Target, a bacterial triosephosphate isomerase: MARRPLVMGNWKLNGSKAFTKELIEGLKAELANVNGCDVAIAPPVMYLAEAETALVGSKIVLGAQNVDVNVKGAFTGDISTEMLKDFGAKYIIIGHSERRTYHKESDEFIAKKFAALKKQV

Starting nanobody (VHH): QVQLVETGGGLVQAGGSLRLSCAASGRGAGRSVMAWFRQAPGTEREFVALITRDGLTVYADSVKGRFVISRDNDKNMAYLQMNSLKSEDTAIYYCGADLYDGDDFIVPLDEFDYWGQGTQVTVSS

This is the structural model for those sequences.
Amino acid sequence: MARRPLVMGNWKLNGSKAFTKELIEGLKAELANVNGCDVAIAPPVMYLAEAETALVGSKIVLGAQNVDVNVKGAFTGDISTEMLKDFGAKYIIIGHSERRTYHKESDEFIAKKFAALKKQV
Amino acid sequence: QVQLVETGGGLVQAGGSLRLSCAASGRGAGRSVMAWFRQAPGTEREFVALITRDGLTVYADSVKGRFVISRDNDKNMAYLQMNSLKSEDTAIYYCGADLYDGDDFIVPLDEFDYWGQGTQVTVSS
């Protein structure tokens, strides 16, 4: 048992303010008695703040769908690990096949994301 | 639950070499991404090198060309060969591992899945 099982709901490229509210309210109600695993959701970055707020008081953990390797500076549009942490993310999805395919993320780039995340441990 | 034990640290003269080993044991150890980090007194922990199960490696710029990470998947061992050592390489070296099982990594932000206790490397001038 060293780690509890984790089930993560990856929203991929889906979501809205209304979906965020409705899904999280429903999950809090349906998962109130679940004890056999940890549950996380990974909304698009646009909804992390709203999801964090809606998850207050629940066991449901917040994750993010992506992260960039750079910490700060002239990287317009990048999302750093510190930004995701600031918004309550506890897990990050790295190396998803859709990012390898559609964003041309190489194995080396994916390993650099992994390394960047582990610098903050 | 995976346990990590680092060995091979010690005192070495500048320009010398050391080889660090990290033994991973326990269920799931063979499906890990393994990494070395280091921490000198008064500094933040610094990434050194990473190796995937399939042998892809990543190095910090400060060690590239001098350090070589490798692994033996049959023994669940990771190695860090450190050559041309400098005084600034003095640190406690930590082995870390995260389990990988599938198309994507679900990586915890605030912790490794597993850490070793560290081994001291001291490079004298």

The site combined a target strand, Y91 to I94, with a helix running from D107 to K119. In the starting model, CDR3 lay along the strand, with backbone hydrogen bonds from binder F105, V107 and L109 to target I94, I92 and K90. CDR1, CDR2 and framework side chains covered the helix, while binder D98, D110 and D113 formed salt bridges with target K118, K85 and R3.

All structures and effects on binding described here were computed by a predictive model, and none was measured. Numbering is sequential along each chain and follows no antibody scheme. Each round began from the best design so far, called the parent.

## Round 1: CDR3 acids and position 106

D98->L/D104->E/I106->S/D113->E left predicted binding about unchanged, so the starting design remained the parent. L98 and E113 gave up the salt bridges to target K118 and R3, and S106 only grazed target M8 and Y91, where isoleucine had packed. E104 added a hydrogen bond to target H96. Either gains offset losses or the lost contacts mattered little.

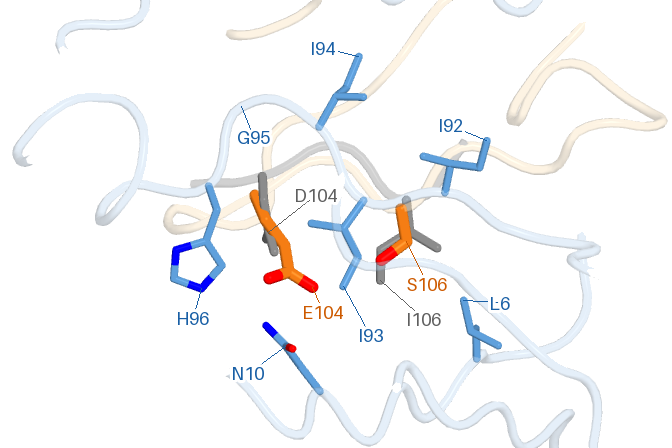
D104->E and I106->S near target I92 to H96, with old side chains gray, new ones orange and target residues blue. Dashes in these pictures mark polar contacts in a single prediction; the text counts only contacts that most of the models share.

## Round 2: position 52 and the CDR3 strand

T52->Y/D104->E/F105->Y/V107->I gave a better predicted binder, which became the parent. Y52 hydrogen-bonded to the backbone of target I94, whereas threonine had made no steady contact, and E104 bonded to target N10. Y105 and I107 preserved the backbone pairing. The pose shifted, bringing binder L109 against target Y91 and L117 and breaking the salt bridge from binder D113 to target R3. The longer reach of Y52 may have helped, but no replacement was tested alone.

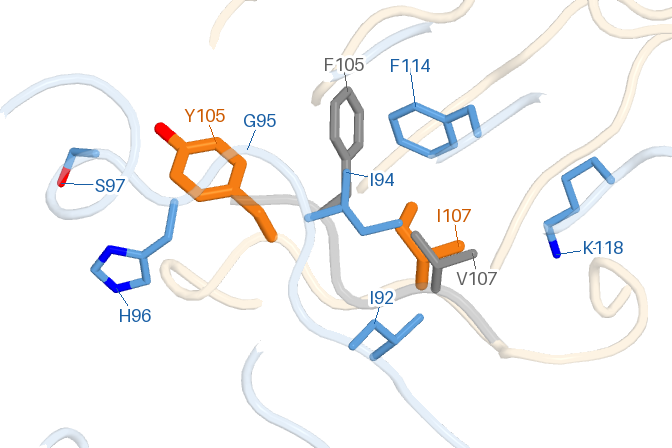
V107->I and F105->Y beside target I92, I94, H96 and F114.

## Round 3: position 50

The calculation disfavored L50->E, and the parent was kept. Leucine had rested against target F114, while the variant could not be placed reliably. Putting a carboxylate against an aromatic ring probably cost both hydrophobic contact and hydration.

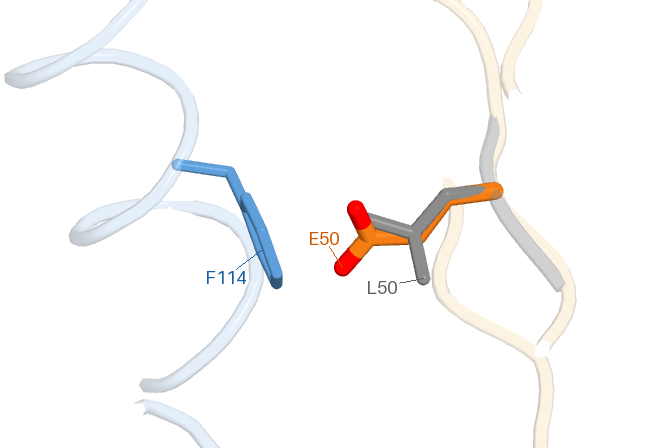
L50->E beside target F114, with the variant laid onto the parent's pose.

## Round 4: position 26 and CDR3 acids

G26->N/D101->N/E104->Q/E111->Y was a poorer predicted binder and was dropped. In the parent, G26 had no steady partner, D101 brushed target R3, E104 bonded to target N10, and E111 lay against target V121. The replacements removed three negative charges, but without a dependable pose the contacts could not identify the cause.

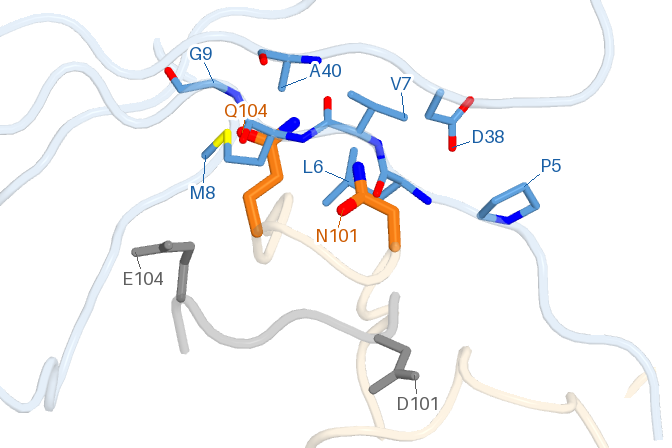
E104->Q and D101->N overlaid on the parent's pose, near target P5 to G9, D38 and A40.

## Round 5: position 56

L56->N was disfavored, leaving the parent in place. Leucine had leaned on target R100, and the model found no convincing placement for the variant. Asparagine is similar in size, which suggests that nonpolar character mattered here.

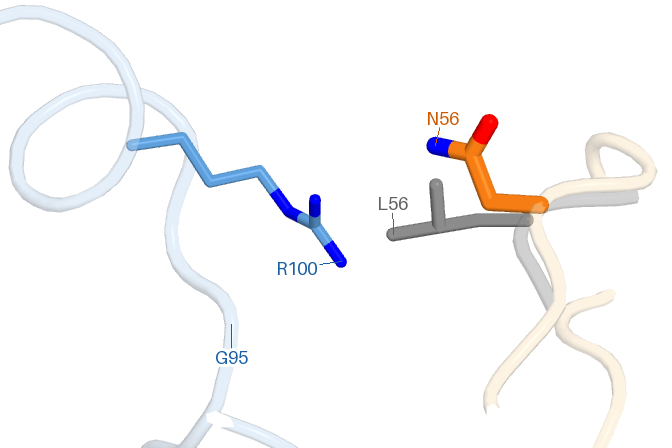
L56->N near target G95 and R100, superimposed on the parent's pose.

## Round 6: the CDR2 tip and position 111

R53->W/D54->R/E111->Q was favored by the calculation and carried forward. Where aspartate had made no steady contact, R54 formed a salt bridge with target D107. Q111 traded packing against target V121 for a backbone hydrogen bond to K118, and position 53 still had no lasting partner.

The pose shifted again: binder V33 met target F114, binder F47 moved to target K118 and K119, and binder Y52 left the strand for target D107, I110 and A111. Reversing a charge near the helix's acidic end plausibly helped, although its share was not isolated.

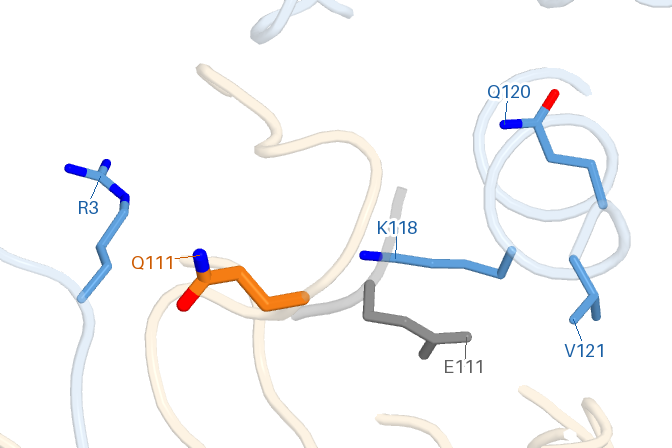
E111->Q with target R3, K118, Q120 and V121.

## Round 7: two tyrosines and position 109

Y52->F/Y105->F/L109->I produced a poorer predicted binder and was not kept. F105 retained the tyrosine's contacts, and I109 retained the leucine's while adding target Y91. F52, however, could not hydrogen-bond to target D107, and binder Y100 and D103 lost bonds to target R100. The missing hydroxyl at position 52 was the likeliest cause, though unproven.

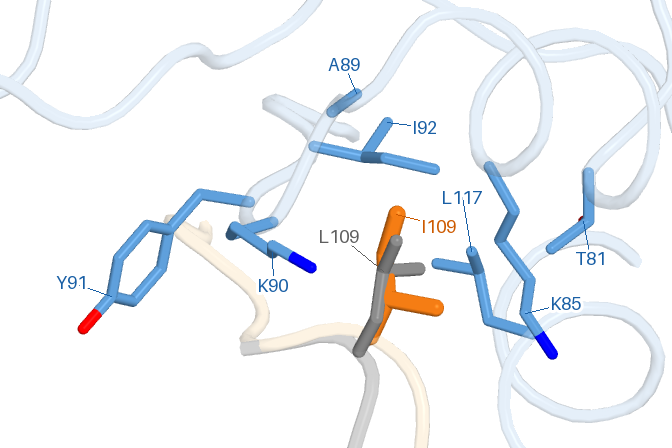
L109->I among target K85, A89, K90, Y91 and I92.

## Round 8: position 109

With L109->F, the calculation showed no clear preference, and leucine stayed. The ring kept the contacts with target K85, A89, K90 and I92 and also reached T81, L84 and L117. This pocket apparently had room for a larger side chain, but touching more residues brought no predicted advantage.

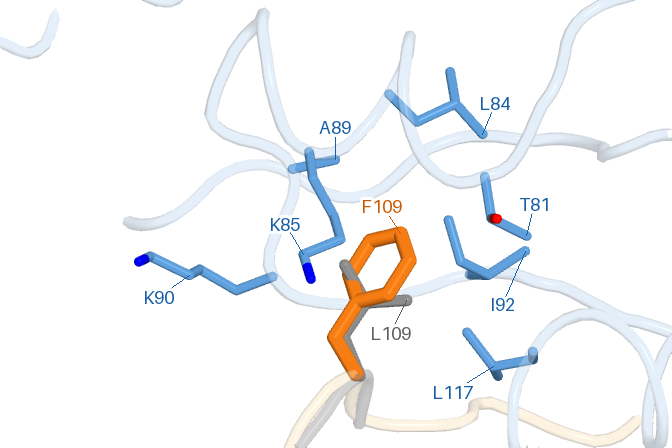
L109->F among target T81, L84, K85, I92 and L117.

## Round 9: position 107

I107->W made a poorer predicted binder and was set aside. Isoleucine had sat between strand and helix, against target I94, F114 and L117. Tryptophan kept the backbone pairing and added a hydrogen bond to the backbone of target I94, but lost L117. Binder F47, L50 and D98 each lost a helix contact while other contacts formed, suggesting that the bulky indole disturbed the surrounding fit.

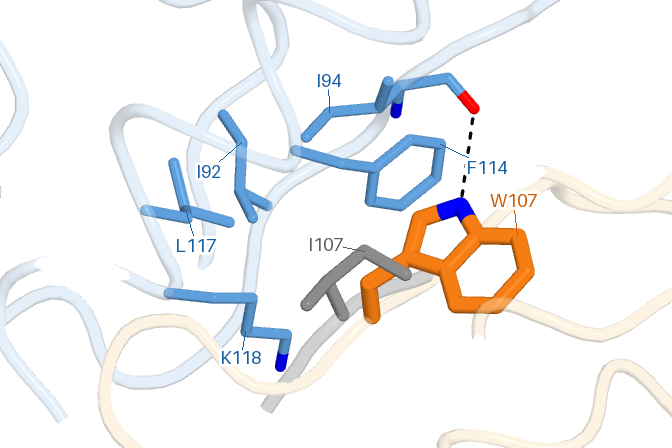
I107->W with target I92, I94, F114, L117 and K118.

## Round 10: position 33

V33->Y was strongly disfavored, and the parent stood. Valine had packed against target F114, and the variant had no trustworthy pose. A much larger side chain probably could not fit so close to the helix.

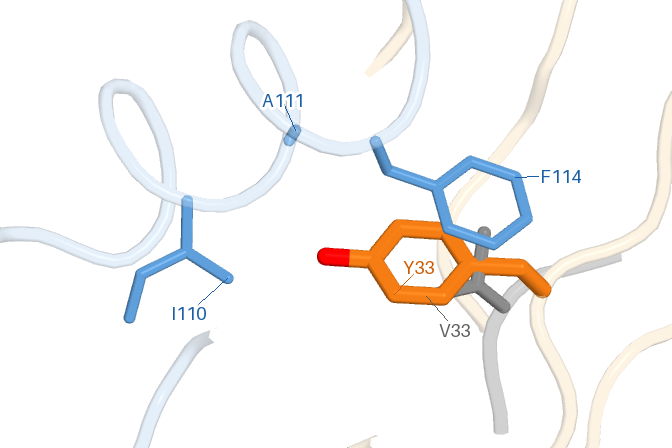
V33->Y near target I110, A111 and F114.

## Round 11: three tyrosines and position 113

The calculation disfavored Y52->K/Y100->W/Y105->Q/D113->E, so none was retained. K52 scarcely reached target D107 and A111, and Q105 kept its backbone bond but lost the ring's packing against target I94 and F114. In a shifted pose, W100 covered those residues instead of bonding to target R100. E113 kept the salt bridge to target R3 without the backbone bond, and binder R54 lost its bridge to target D107. The new tryptophan packing apparently did not make up for these losses.

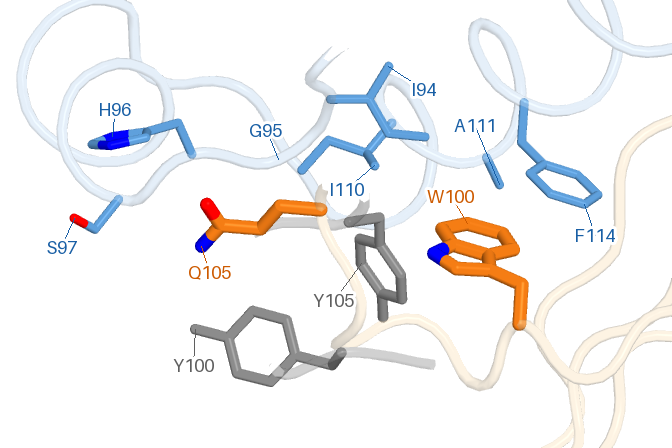
Y105->Q and Y100->W near target I94, I110, A111 and F114.

## Round 12: the end of CDR3

I107->L/L109->Y/F112->R/D113->F was a far poorer predicted binder and was discarded. In the parent, I107 and L109 had anchored the strand pairing, F112 had lain against target K118, and D113 had paired with target R3. Arginine near a lysine and the loss of an acid might both suit this basic surface badly, but no reliable pose emerged to separate the effects.

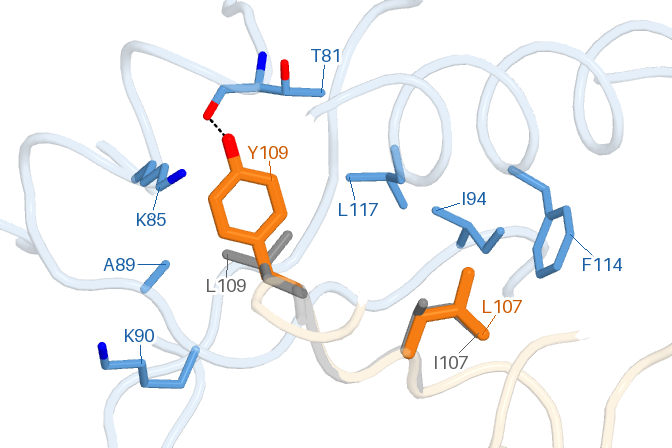
L109->Y and I107->L with target K85, K90, I94, F114 and L117.

## Round 13: position 98

D98->Q was disfavored, so aspartate remained. Glutamine still touched target F114 and K118 but could not form the salt bridge, and binder R54 lost packing against target D107. The charge probably contributed. However, D98->L had removed the same bridge in round 1 without a net penalty, so its value may depend on the accompanying residues.

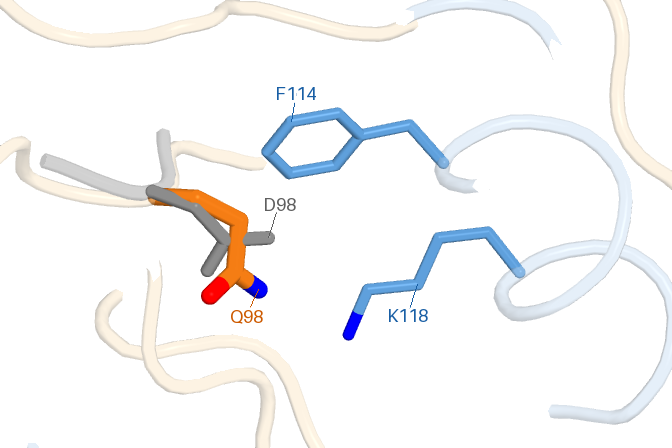
D98->Q beside target F114 and K118.

## Round 14: position 100

Y100->K yielded a poorer predicted binder and was not adopted. Tyrosine had hydrogen-bonded to target R100, whereas lysine put a positive charge beside it, probably causing repulsion. Hydrogen bonds from binder Y52 to target D107 and from binder D103 to target S97 also disappeared.

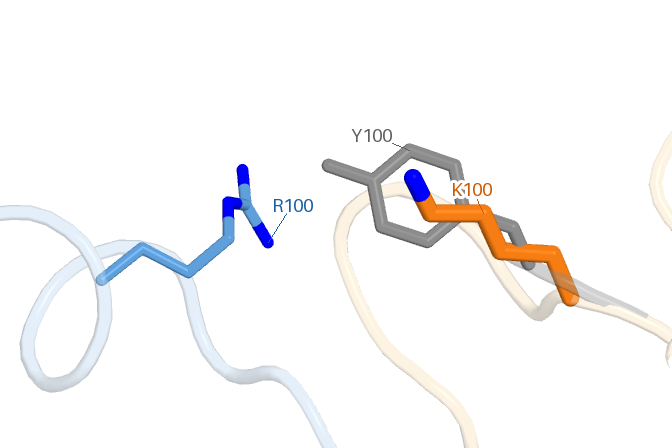
Y100->K beside target R100.

## Round 15: position 58

V58->F was a far better predicted binder and became the parent. Valine had touched only target A115, while phenylalanine spread across A111, K112 and A115. Binder L50 moved from target A115 to K118, and binder I107 gained packing against target I92. The small alanines probably left a shallow patch that a ring could cover well, and this single replacement could take the credit.

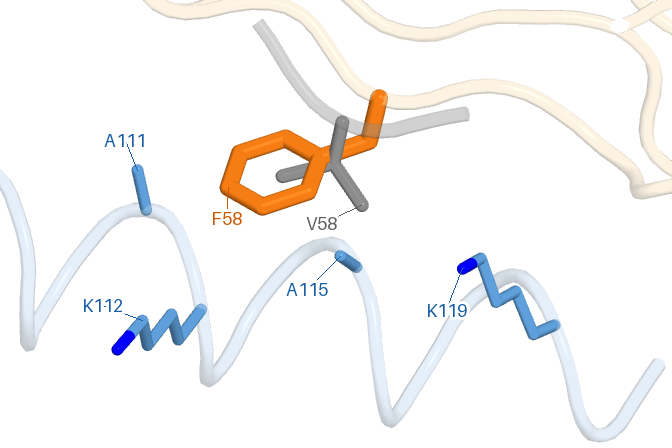
V58->F with target A111, K112, A115 and K119.

## The resulting design

The best design carried T52->Y/R53->W/D54->R/V58->F/D104->E/F105->Y/V107->I/E111->Q, from rounds 2, 6 and 15. It was a far better predicted binder than the start, with a confidently modelled interface.

Final sequence: QVQLVETGGGLVQAGGSLRLSCAASGRGAGRSVMAWFRQAPGTEREFVALIYWRGLTFYADSVKGRFVISRDNDKNMAYLQMNSLKSEDTAIYYCGADLYDGDEYIIPLDQFDYWGQGTQVTVSS

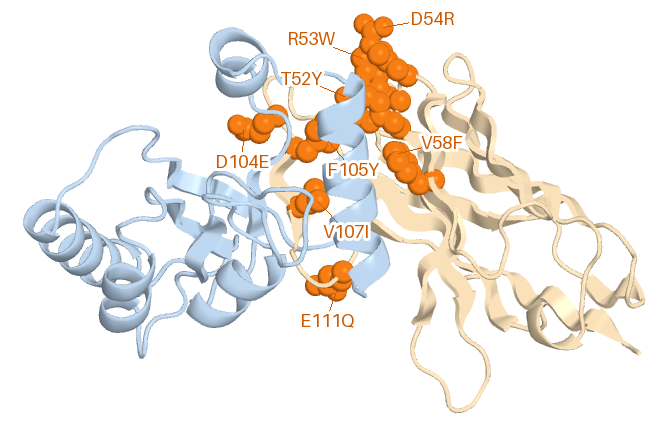
The whole final complex, with the target pale blue, the binder pale orange and side chains that differ from the start as orange spheres.

## What the target wanted

The predictions favored a binder that paired with the target strand and covered the neighboring helix. Binder positions 105, 107 and 109 supplied the backbone bonds, with an aromatic ring at 105, a compact branched side chain at 107, and leucine or phenylalanine at 109. Against the helix, they favored a small valine at 33, leucines at 50 and 56 and, most clearly, phenylalanine at 58.

Around that core, the favored polar pairings were binder Y52 and R54 with target D107, binder Y100 with target R100, and binder D98 with target K118. The evidence for positions 52, 54 and 105 came only from combined replacements.

The calculation argued against large rings at 33 or 107, an acid at 50, an amide at 56 or 98, and a positive charge at 100. Extra contacts alone were an unreliable guide to better predicted binding.